# Substitutions in a minibinder designed against a BsaWI endonuclease domain

Target, a BsaWI restriction endonuclease type 2 domain-containing protein from the Parcubacteria group: MTYKDVINLYEKYRKIYKTDTYKYISKILREVKIIHYQDFLKNPTPKKDHEQSWKPFKGNALERLIDYILKEKIEEMGLRLINGKKVDRTEPKNLSIELQTVKRNLSIDFGKFGFHIPDVDLIIYNPNNFKVIAVISSKSSMRERIKVELSLKQILMEHIL

Starting design, a 63-residue minibinder: MIFTIELEFYDEDGGDYLLIIFIVDPKYYREFSELFSELAGLFDDDDGDKYDLRVYVRRRRRR

Predicted complex (target, then binder):
């Protein structure tokens, strides 16, 4: 079972439940576990039991489902969600006019190091006026919370939002 | 003034950790806060795993 199969299962629920699909995330994860167990029985891993194989898969599947639901909900609000690091690293001439405007609205002057956006994973903006509505940072450790607080201070000090 | 909304997942058995932090325009804070609070309420103890899912909303002021 792959993480793409998890997203495909979510899409199967979406054919039935439409915009309410996210409310079934627990039920979707229980079905995922059943399929994952069946795969474990057919193709045993070095792991001693299914639970040792399931826990890492469940964590990664949850993260992907949350990201997918967030994208869905943000688009339902009439907003756009984009990769912040990709935008930061892309030269303005290689960005659409829309994304050039979004990048400019987030950019901080670092002097001799040039203009850069805050270190964030995702940017949410309004496509009608190109205003940035939110930024998202995802971290897998408590140590990385300090990096988010620094990004927050930059956003506050520069009046980006 | 901005708001942060923190969605924190961690396995009480010392497994996975995931922190998602939204730094959000006040105009949209209610909508995102309601979404994350609803998401937090949808998670159960499944197959013996326990995630502690917490939602924090903070009002941040410039200094």
């Amino acid at each position: 079972m792959t993480y793409k199969d998890v997203i495909n299962l979510y899409e199967k629920y979406r054919k039935i439940y439409k915009t309410d699909t996210y409310k079934y995330i627990s039920k979707i994860l229980r079905e995922v576990k059943i399929i994952h167990y069946q795969d474990f029985l057919k193709n045993p891993t070095p792991k001693k039991d299914h639970e040792q194989s399931w826990k890492p898969f469940k964590g990664n599947a949850l993260e992907r489902l949350i990201d997918y639901i967030l994208k869905e909900k943000i688009e339902e609000m009439g907003l756009r969600l984009i990769n912040g690091k990709k935008v930061d690293r892309t030269e303005p001439k290689n960005l659409s006019i829309e994304l050039q405007t979004v990048k400019r609205n987030l950019s901080i002057d670092f002097g001799k190091f040039g203009f850069h956006i805050p270190d964030v994973d995702l940017i949410i903006y309004n496509p009608n006026n190109f205003k940035v509505i939110a930024v998202i940072s995802s971290k897998s450790s408590m140590r990385e919370r300090i990096k988010v607080e620094l990004s927050l201070k930059q956003i506050l000090m520069e009046h980006i939002l | 003034m901005i708001f942060t909304i923190e969605l924190e997942f961690y396995d009480e058995d010392g497994g996975d950790y995931l922190l998602i932090i939204f730094i959000v325009d006040p105009k949209y804070y209610r909508e995102f806060s309601e979404l994350f609070s609803e998401l937090a309420g949808l998670f159960d103890d499944d197959d013996g795993d326990k995630y502690d899912l917490r939602v924090y909303v903070r009002r941040r002021r410039r200094r």

The site combines a target strand, Ile133 to Ser140, with the surrounding helices. The binder's second strand pairs with this strand through backbone hydrogen bonds. Its helix lies against target residues including Tyr22, Ile25, Leu70 and Met77, and its first and third strands reach target Leu152 and Leu156. All structures and all gains, losses and neutral effects described here are computed rather than measured.

## Trial 1: D49S

Applied to the starting design, D49S is predicted to be neutral for binding. Binder Asp49 forms a salt bridge with target Lys58 but also lies near the like-charged target Glu51. Serine keeps no steady contact, so the lost attraction and the relieved repulsion may cancel. The starting design remains the running best.

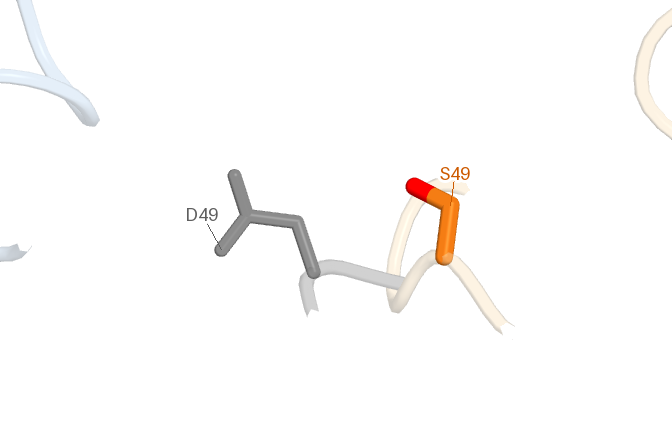
D49S, with the old side chain in gray and the new in orange; target residues, blue in the close-ups, are too distant to appear here. Each close-up shows one of several predicted models, with close polar atoms joined by dashes; the text counts only contacts that most of the models share.

## Trial 2: R62K

R62K is expected to leave the complex essentially unchanged. Lysine retains the binder arginine's packing against target His159 and its hydrogen bond to the backbone of target Leu161. The hydrogen bond to His159 disappears, apparently at little cost. The substitution is not kept.

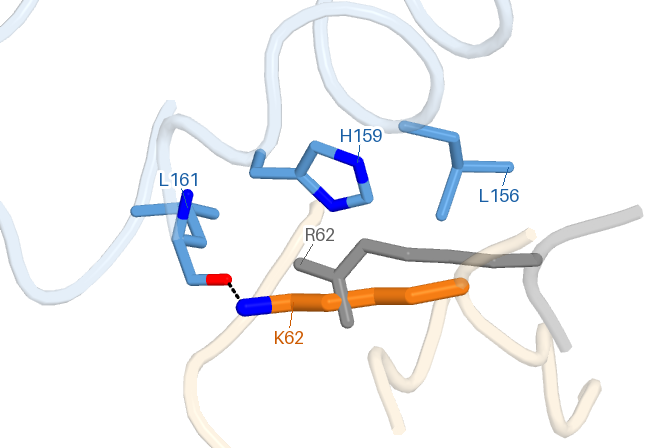
R62K with target Leu156, His159 and Leu161.

## Trial 3: E31D, L39M, F43Y

The E31D, L39M, F43Y variant, modelled with the target, seems no different as a binder. In a shifted pose, binder Asp31 still touches target Met77, and the flexible Met39 packs against target Tyr22, Ile25, Ile66 and Ile69, where leucine made only glancing contact. Binder Tyr43, however, gives up phenylalanine's contacts with target Ile25 and Leu62. These effects may offset each other, and the running best stands.

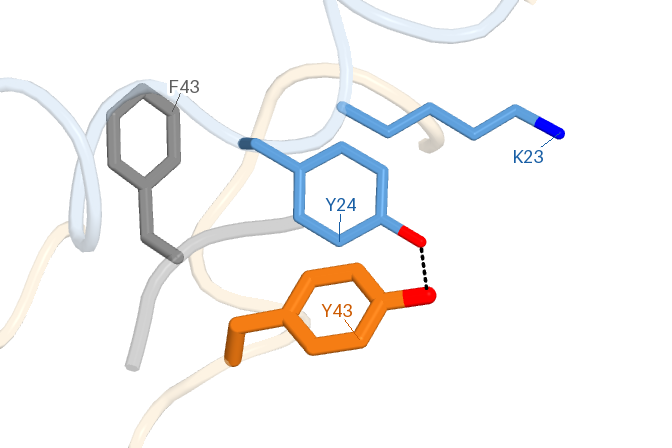
F43Y with target Lys23 and Tyr24.

## Trial 4: E38D, L42V, R61E

Following E38D, L42V and R61E, predicted binding is about the same. The shorter binder Asp38 still hydrogen-bonds to target Tyr22. Binder Val42 no longer reaches that ring but holds on to target Lys23 and Ile25. The charge reversal at binder position 61 falls at the margin, only brushing target Leu156. None is retained.

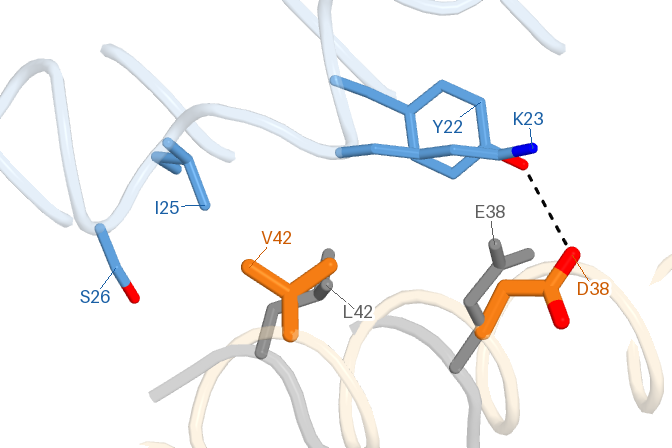
L42V and E38D with target Tyr22, Lys23, Ile25 and Ser26.

## Trial 5: D46E

D46E is predicted to be neutral for binding the target. The longer side chain lets this binder loop residue form a salt bridge with target Arg30, which aspartate only grazed. Such a pair may gain little because both charges are already well solvated by water. The running best is unchanged.

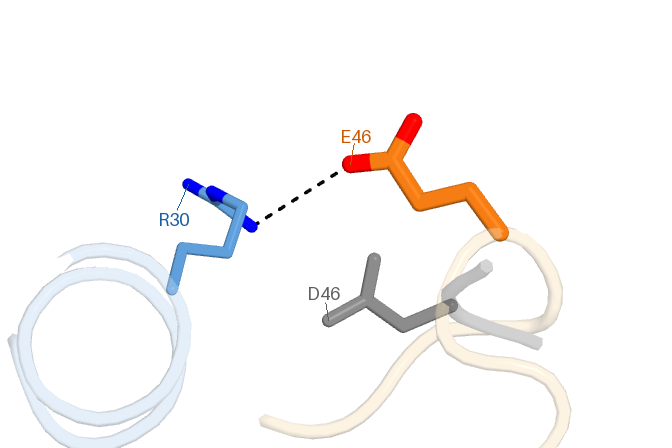
D46E with target Arg30.

## Trial 6: F9E, D25A, L42R

Together, F9E, D25A and L42R are expected to weaken the complex, and they are discarded. Before the change, binder Phe9 rests on target Leu62 and Ile66, Asp25 pairs with target Ile133, and Leu42 lies against target Tyr22, Lys23 and Ile25. The variant cannot be placed reliably, so its contacts are unknown. Putting charges at two largely nonpolar contacts is a plausible cause.

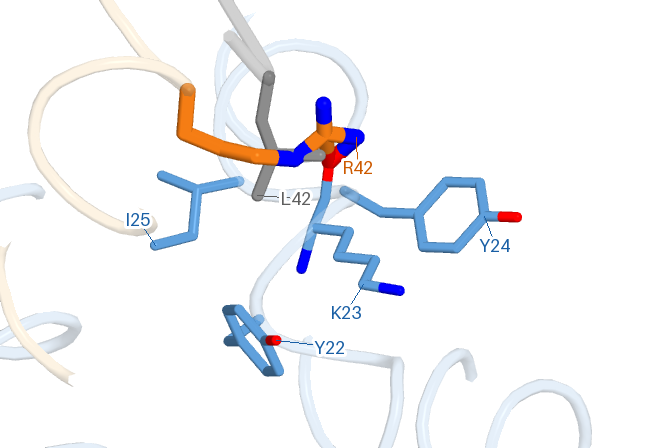
L42R with target Tyr22, Lys23, Tyr24 and Ile25.

## Trial 7: I20V, L42F, R60Q

In the model, the I20V, L42F, R60Q variant binds much like the running best. Binder Val20 makes only light contact, as isoleucine did, and Phe42 keeps target Tyr22 and Lys23 while losing Ile25. Binder Gln60 gives up arginine's salt bridge with target Glu149 and its packing on Leu152 and Leu156, which suggests these contribute little here. The set is not adopted.

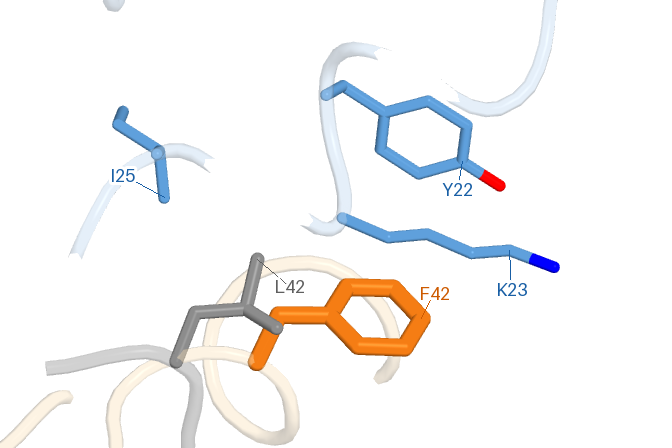
L42F with target Tyr22, Lys23 and Ile25.

## Trial 8: D25V

Following D25V, the complex shows improved predicted binding, and this variant becomes the running best. Valine keeps aspartate's backbone hydrogen bond and packing with target Ile133, so the contact partner alone does not explain the gain. An uncharged, β-branched residue probably suits this nonpolar end of the paired strands better. The pose also shifts: binder Leu39 meets target Ile69 and binder Asp11 forms a salt bridge with target Lys55, while binder Ile2 and Thr4 leave target Leu152.

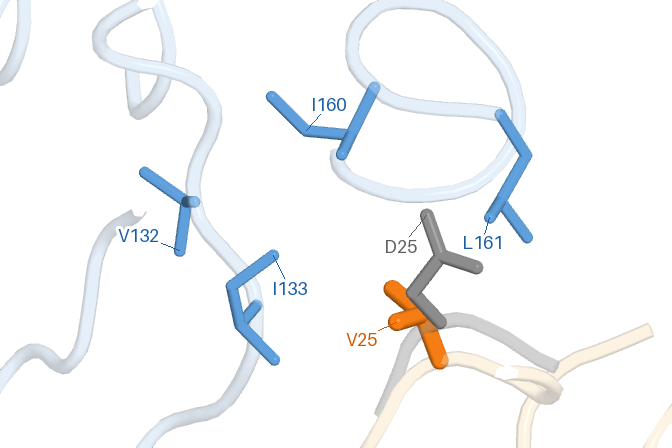
D25V with target Val132, Ile133, Ile160 and Leu161.

## Trial 9: L19N, F22D, L35I

Applied to the new running best, L19N, F22D and L35I are predicted to be strongly detrimental to binding. Binder Ile35 still touches target Lys73, but Asp22 loses phenylalanine's packing on target Ile124, Ala134 and Ile136, and Asn19 turns to target Glu63 and Ser138. The strand pairing slips by one residue, with binder Ile20 replacing position 19 opposite target Lys139. The polar replacements probably cannot hold the original register. The variant is dropped.

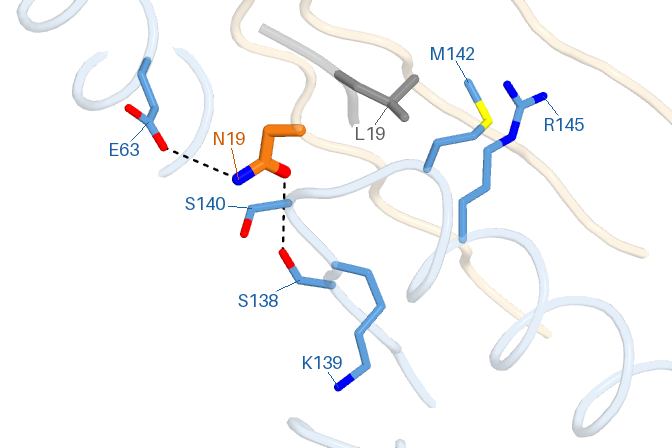
L19N with target Glu63, Ser138, Lys139 and Arg145.

## Trial 10: G15P, Y17S, D44M

G15P, Y17S and D44M are expected to weaken the complex greatly and are not kept. Binder Ser17 exchanges tyrosine's packing on target Gly59 and Leu62 for a hydrogen bond to target Arg145. Binder positions 15 and 44 have no steady target contact before or after. Lost packing or a loop stiffened by proline could be responsible, but this trial cannot separate them.

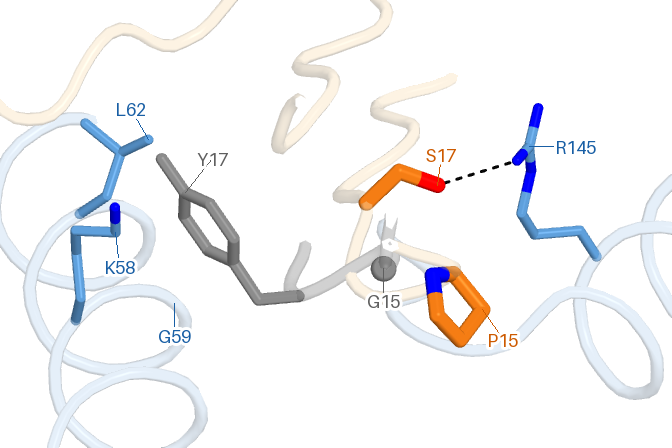
Y17S and G15P with target Lys58, Gly59, Leu62 and Arg145.

## Trial 11: F9Q, F32Y, D47T

The F9Q, F32Y, D47T variant is modelled as a weaker binder and takes a different pose. Binder Gln9 leaves target Leu62 and Ile66 for the backbone of target Lys23. Binder Tyr32 moves from target Ile74 and Met77 to Leu79 and Ile133, hydrogen-bonding to Asn126, while position 47 stays peripheral. The new polar bonds apparently do not replace the original phenylalanine contacts. The D25V design remains the running best.

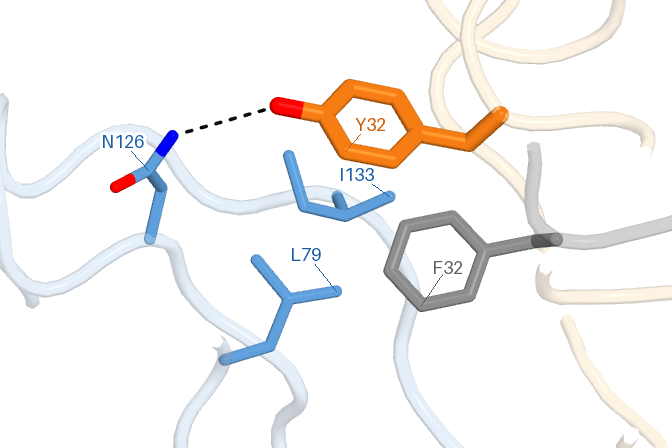
F32Y with target Leu79, Asn126 and Ile133.

## Trial 12: I21Y

Following I21Y, predicted binding is essentially unchanged. Binder Tyr21 preserves the backbone hydrogen bond with target Ser137 but loses isoleucine's packing against target Glu149. The pairing thus seems to tolerate a larger side chain here without benefiting from it. Isoleucine is retained.

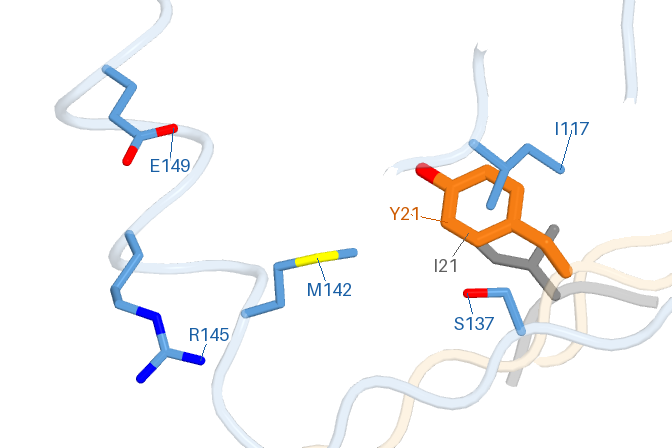
I21Y with target Ile117, Ser137, Arg145 and Glu149.

## Trial 13: I20Q, I21T, F32N

The combination of I20Q, I21T and F32N is predicted to be detrimental to binding. In a different pose, binder Gln20 leaves target Ile66 and pairs with target Lys139, while Thr21 trades its backbone bond with target Ser137 for a hydrogen bond to Ser138. Binder Asn32 loses phenylalanine's contacts altogether. Reduced hydrophobic packing on both strand and helix is a likely cause, and the set is rejected.

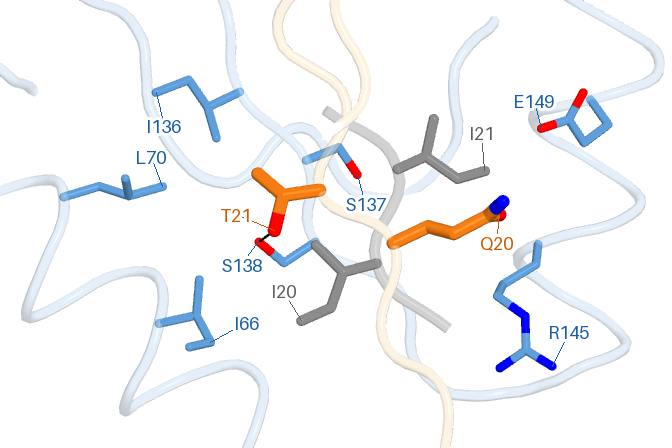
I21T and I20Q with target Ile66, Leu70, Ser137 and Ser138.

## Trial 14: F32M, E38F, R58I

F32M, E38F and R58I are expected to weaken the complex markedly. Binder Met32 touches target Ile133 instead of Ile74 and Met77. Binder Phe38 packs on target Tyr22, Ile69 and Lys73 but cannot make glutamate's hydrogen bond to Tyr22. Binder Ile58 moves from the like-charged target Lys153 to Leu156 and His159. The pose shifts and binder Phe22 loses target Ile124 and Ala134, so the added nonpolar contacts may come at the expense of central packing. None is carried forward.

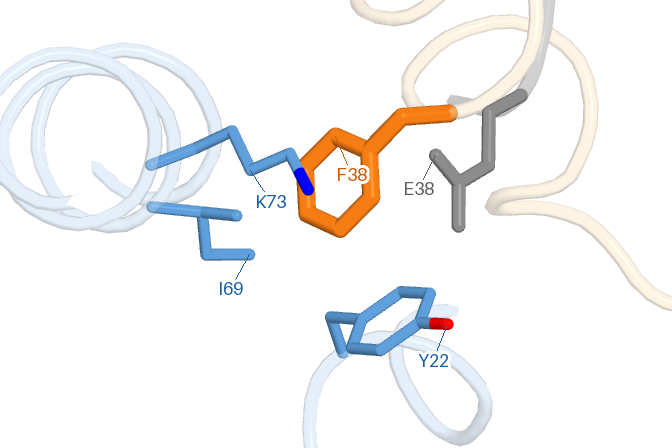
E38F with target Tyr22, Ile69 and Lys73.

## Trial 15: E8L, E12L, Y17S

The E8L, E12L, Y17S variant appears to be a stronger binder in the model and becomes the running best. Binder Leu8 packs against target Leu152 and Ile155, a nonpolar patch where glutamate had no steady contact. Binder Ser17 leaves tyrosine's partners, target Gly59 and Leu62, and pairs with the backbone of target Ser141, extending the strand pairing. Binder Leu12 makes no steady contact.

The pose shifts, bringing binder Ile2 to target Phe113, Glu6 to target Ser151 and Tyr10 to target Leu152, while the salt bridges to target Lys55 disappear. No single substitution can be credited, but Y17S, also present in trial 10, is evidently acceptable in this context.

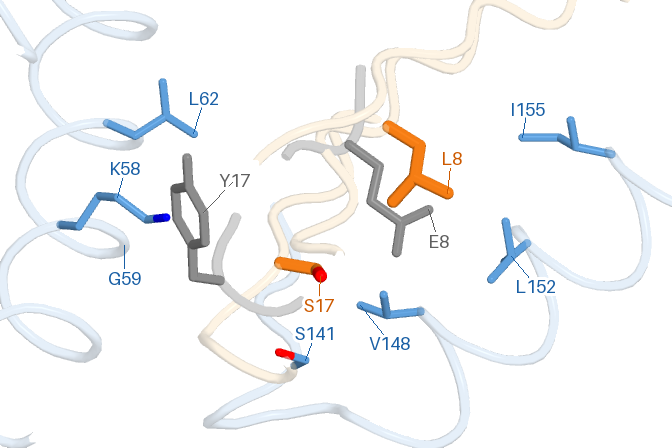
Y17S and E8L with target Gly59, Leu62, Ser141, Leu152 and Ile155.

## Trial 16: G15P

Following G15P alone, predicted binding is severely impaired. Neither residue does more than graze the target, yet the pose shifts: binder Leu8 and Tyr10 lose target Leu152, and Leu8 also loses target Ile155. The loop between the first two binder strands probably needs a backbone conformation that glycine allows and proline does not, which may also explain trial 10. Glycine stays.

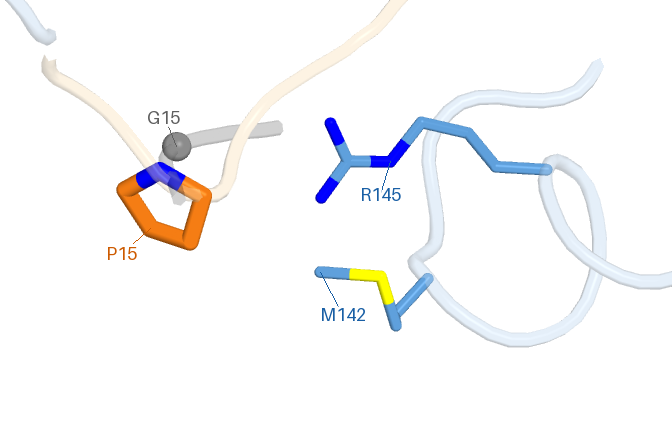
G15P with target Met142 and Arg145.

## Trial 17: I21T, F43K, D46A

Applied to the running best, I21T, F43K and D46A are predicted to be detrimental to binding. Binder Thr21 keeps its backbone bond with target Ser137, and position 46 remains out of contact. The clearest local change is at binder position 43, where phenylalanine covers target Ile25, Ser26 and Leu29 but lysine only brushes Ser26. That lost packing is a plausible cause. The variant is set aside.

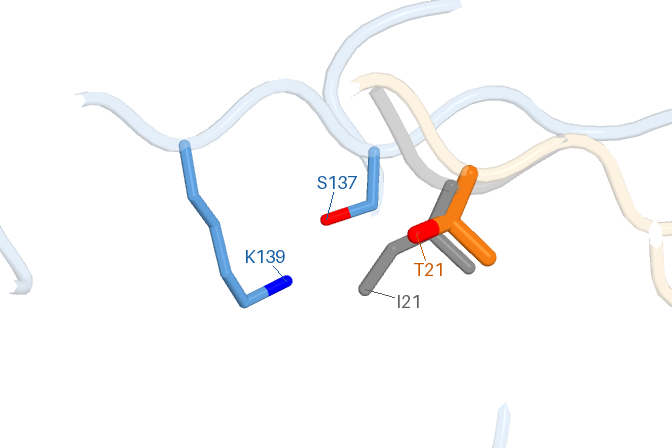
I21T with target Ser137 and Lys139.

## Trial 18: I2Q, E31Q, F43R

I2Q, E31Q and F43R are expected to weaken the complex substantially. Binder Gln31 still touches target Met77, but Gln2 loses target Phe113 and Arg43 loses phenylalanine's whole patch. The pose shifts, and binder Leu8 leaves target Leu152 and Ile155. Polar side chains seem poorly suited to these nonpolar contacts, and the running best holds.

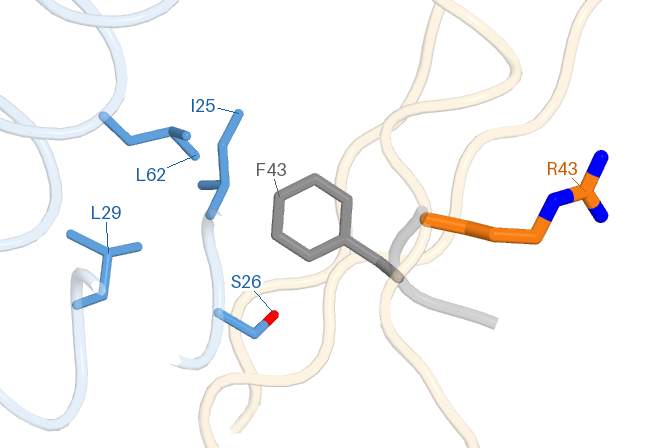
F43R with target Ile25, Ser26, Leu29 and Leu62.

## Trial 19: I2E, Y10N, R58Q

The I2E, Y10N, R58Q variant is modelled as a much weaker binder and is not kept. Binder Glu2 still reaches target Phe113, and also Phe110, but sets a charge against these rings. Binder Asn10 loses tyrosine's contact with target Leu152. Binder Gln58 loses arginine's salt bridge with target Glu158 and its packing on Gln154 and Ile155. The pose shifts, and these changes may jointly loosen the binder's sheet from this target helix.

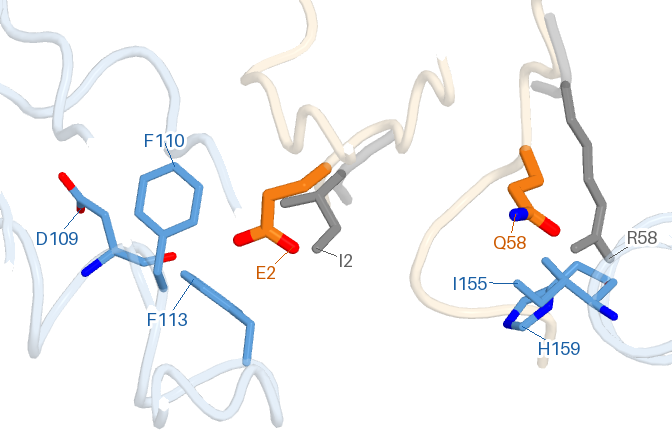
R58Q and I2E with target Phe110, Phe113, Ile155 and His159.

## Final design and what the target favors

The overall best design comes from trial 15 and carries E8L, E12L, Y17S and D25V. It is predicted to bind far better than the starting design, with a confidently modelled interface.

Final sequence: MIFTIELLFYDLDGGDSLLIIFIVVPKYYREFSELFSELAGLFDDDDGDKYDLRVYVRRRRRR

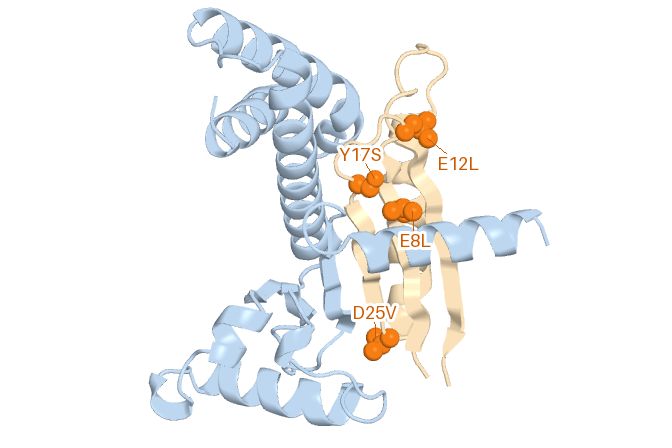
The final complex, with the target in pale blue, the binder in pale orange and the side chains that differ from the start as orange spheres.

The predictions favor a binder strand held in register, with binder Ser17, Leu19, Ile21, Ile23 and Val25 paired to target Ser141, Lys139, Ser137, Val135 and Ile133. Single substitutions support valine over aspartate at binder position 25 and glycine over proline at position 15.

Around this strand they favor hydrophobic side chains, although the evidence comes mostly from combined substitutions. Binder Phe9 covers target Leu62 and Ile66, Phe22 covers Ile124, Ala134 and Ile136, Phe32 covers Ile74 and Met77, and Phe43 covers Ile25 and Leu29. On the other flank, binder Leu8 and Tyr10 meet target Leu152, Ile2 meets target Phe113, and Arg58 supplies a long, positive side chain beside target Glu158.

The predictions argue against charged or small polar residues at these hydrophobic positions, any replacement tried for binder Phe32, and proline at position 15. Peripheral salt bridges, such as those from binder positions 46 and 49, make little computed difference and are unlikely to repay lost packing or strand pairing.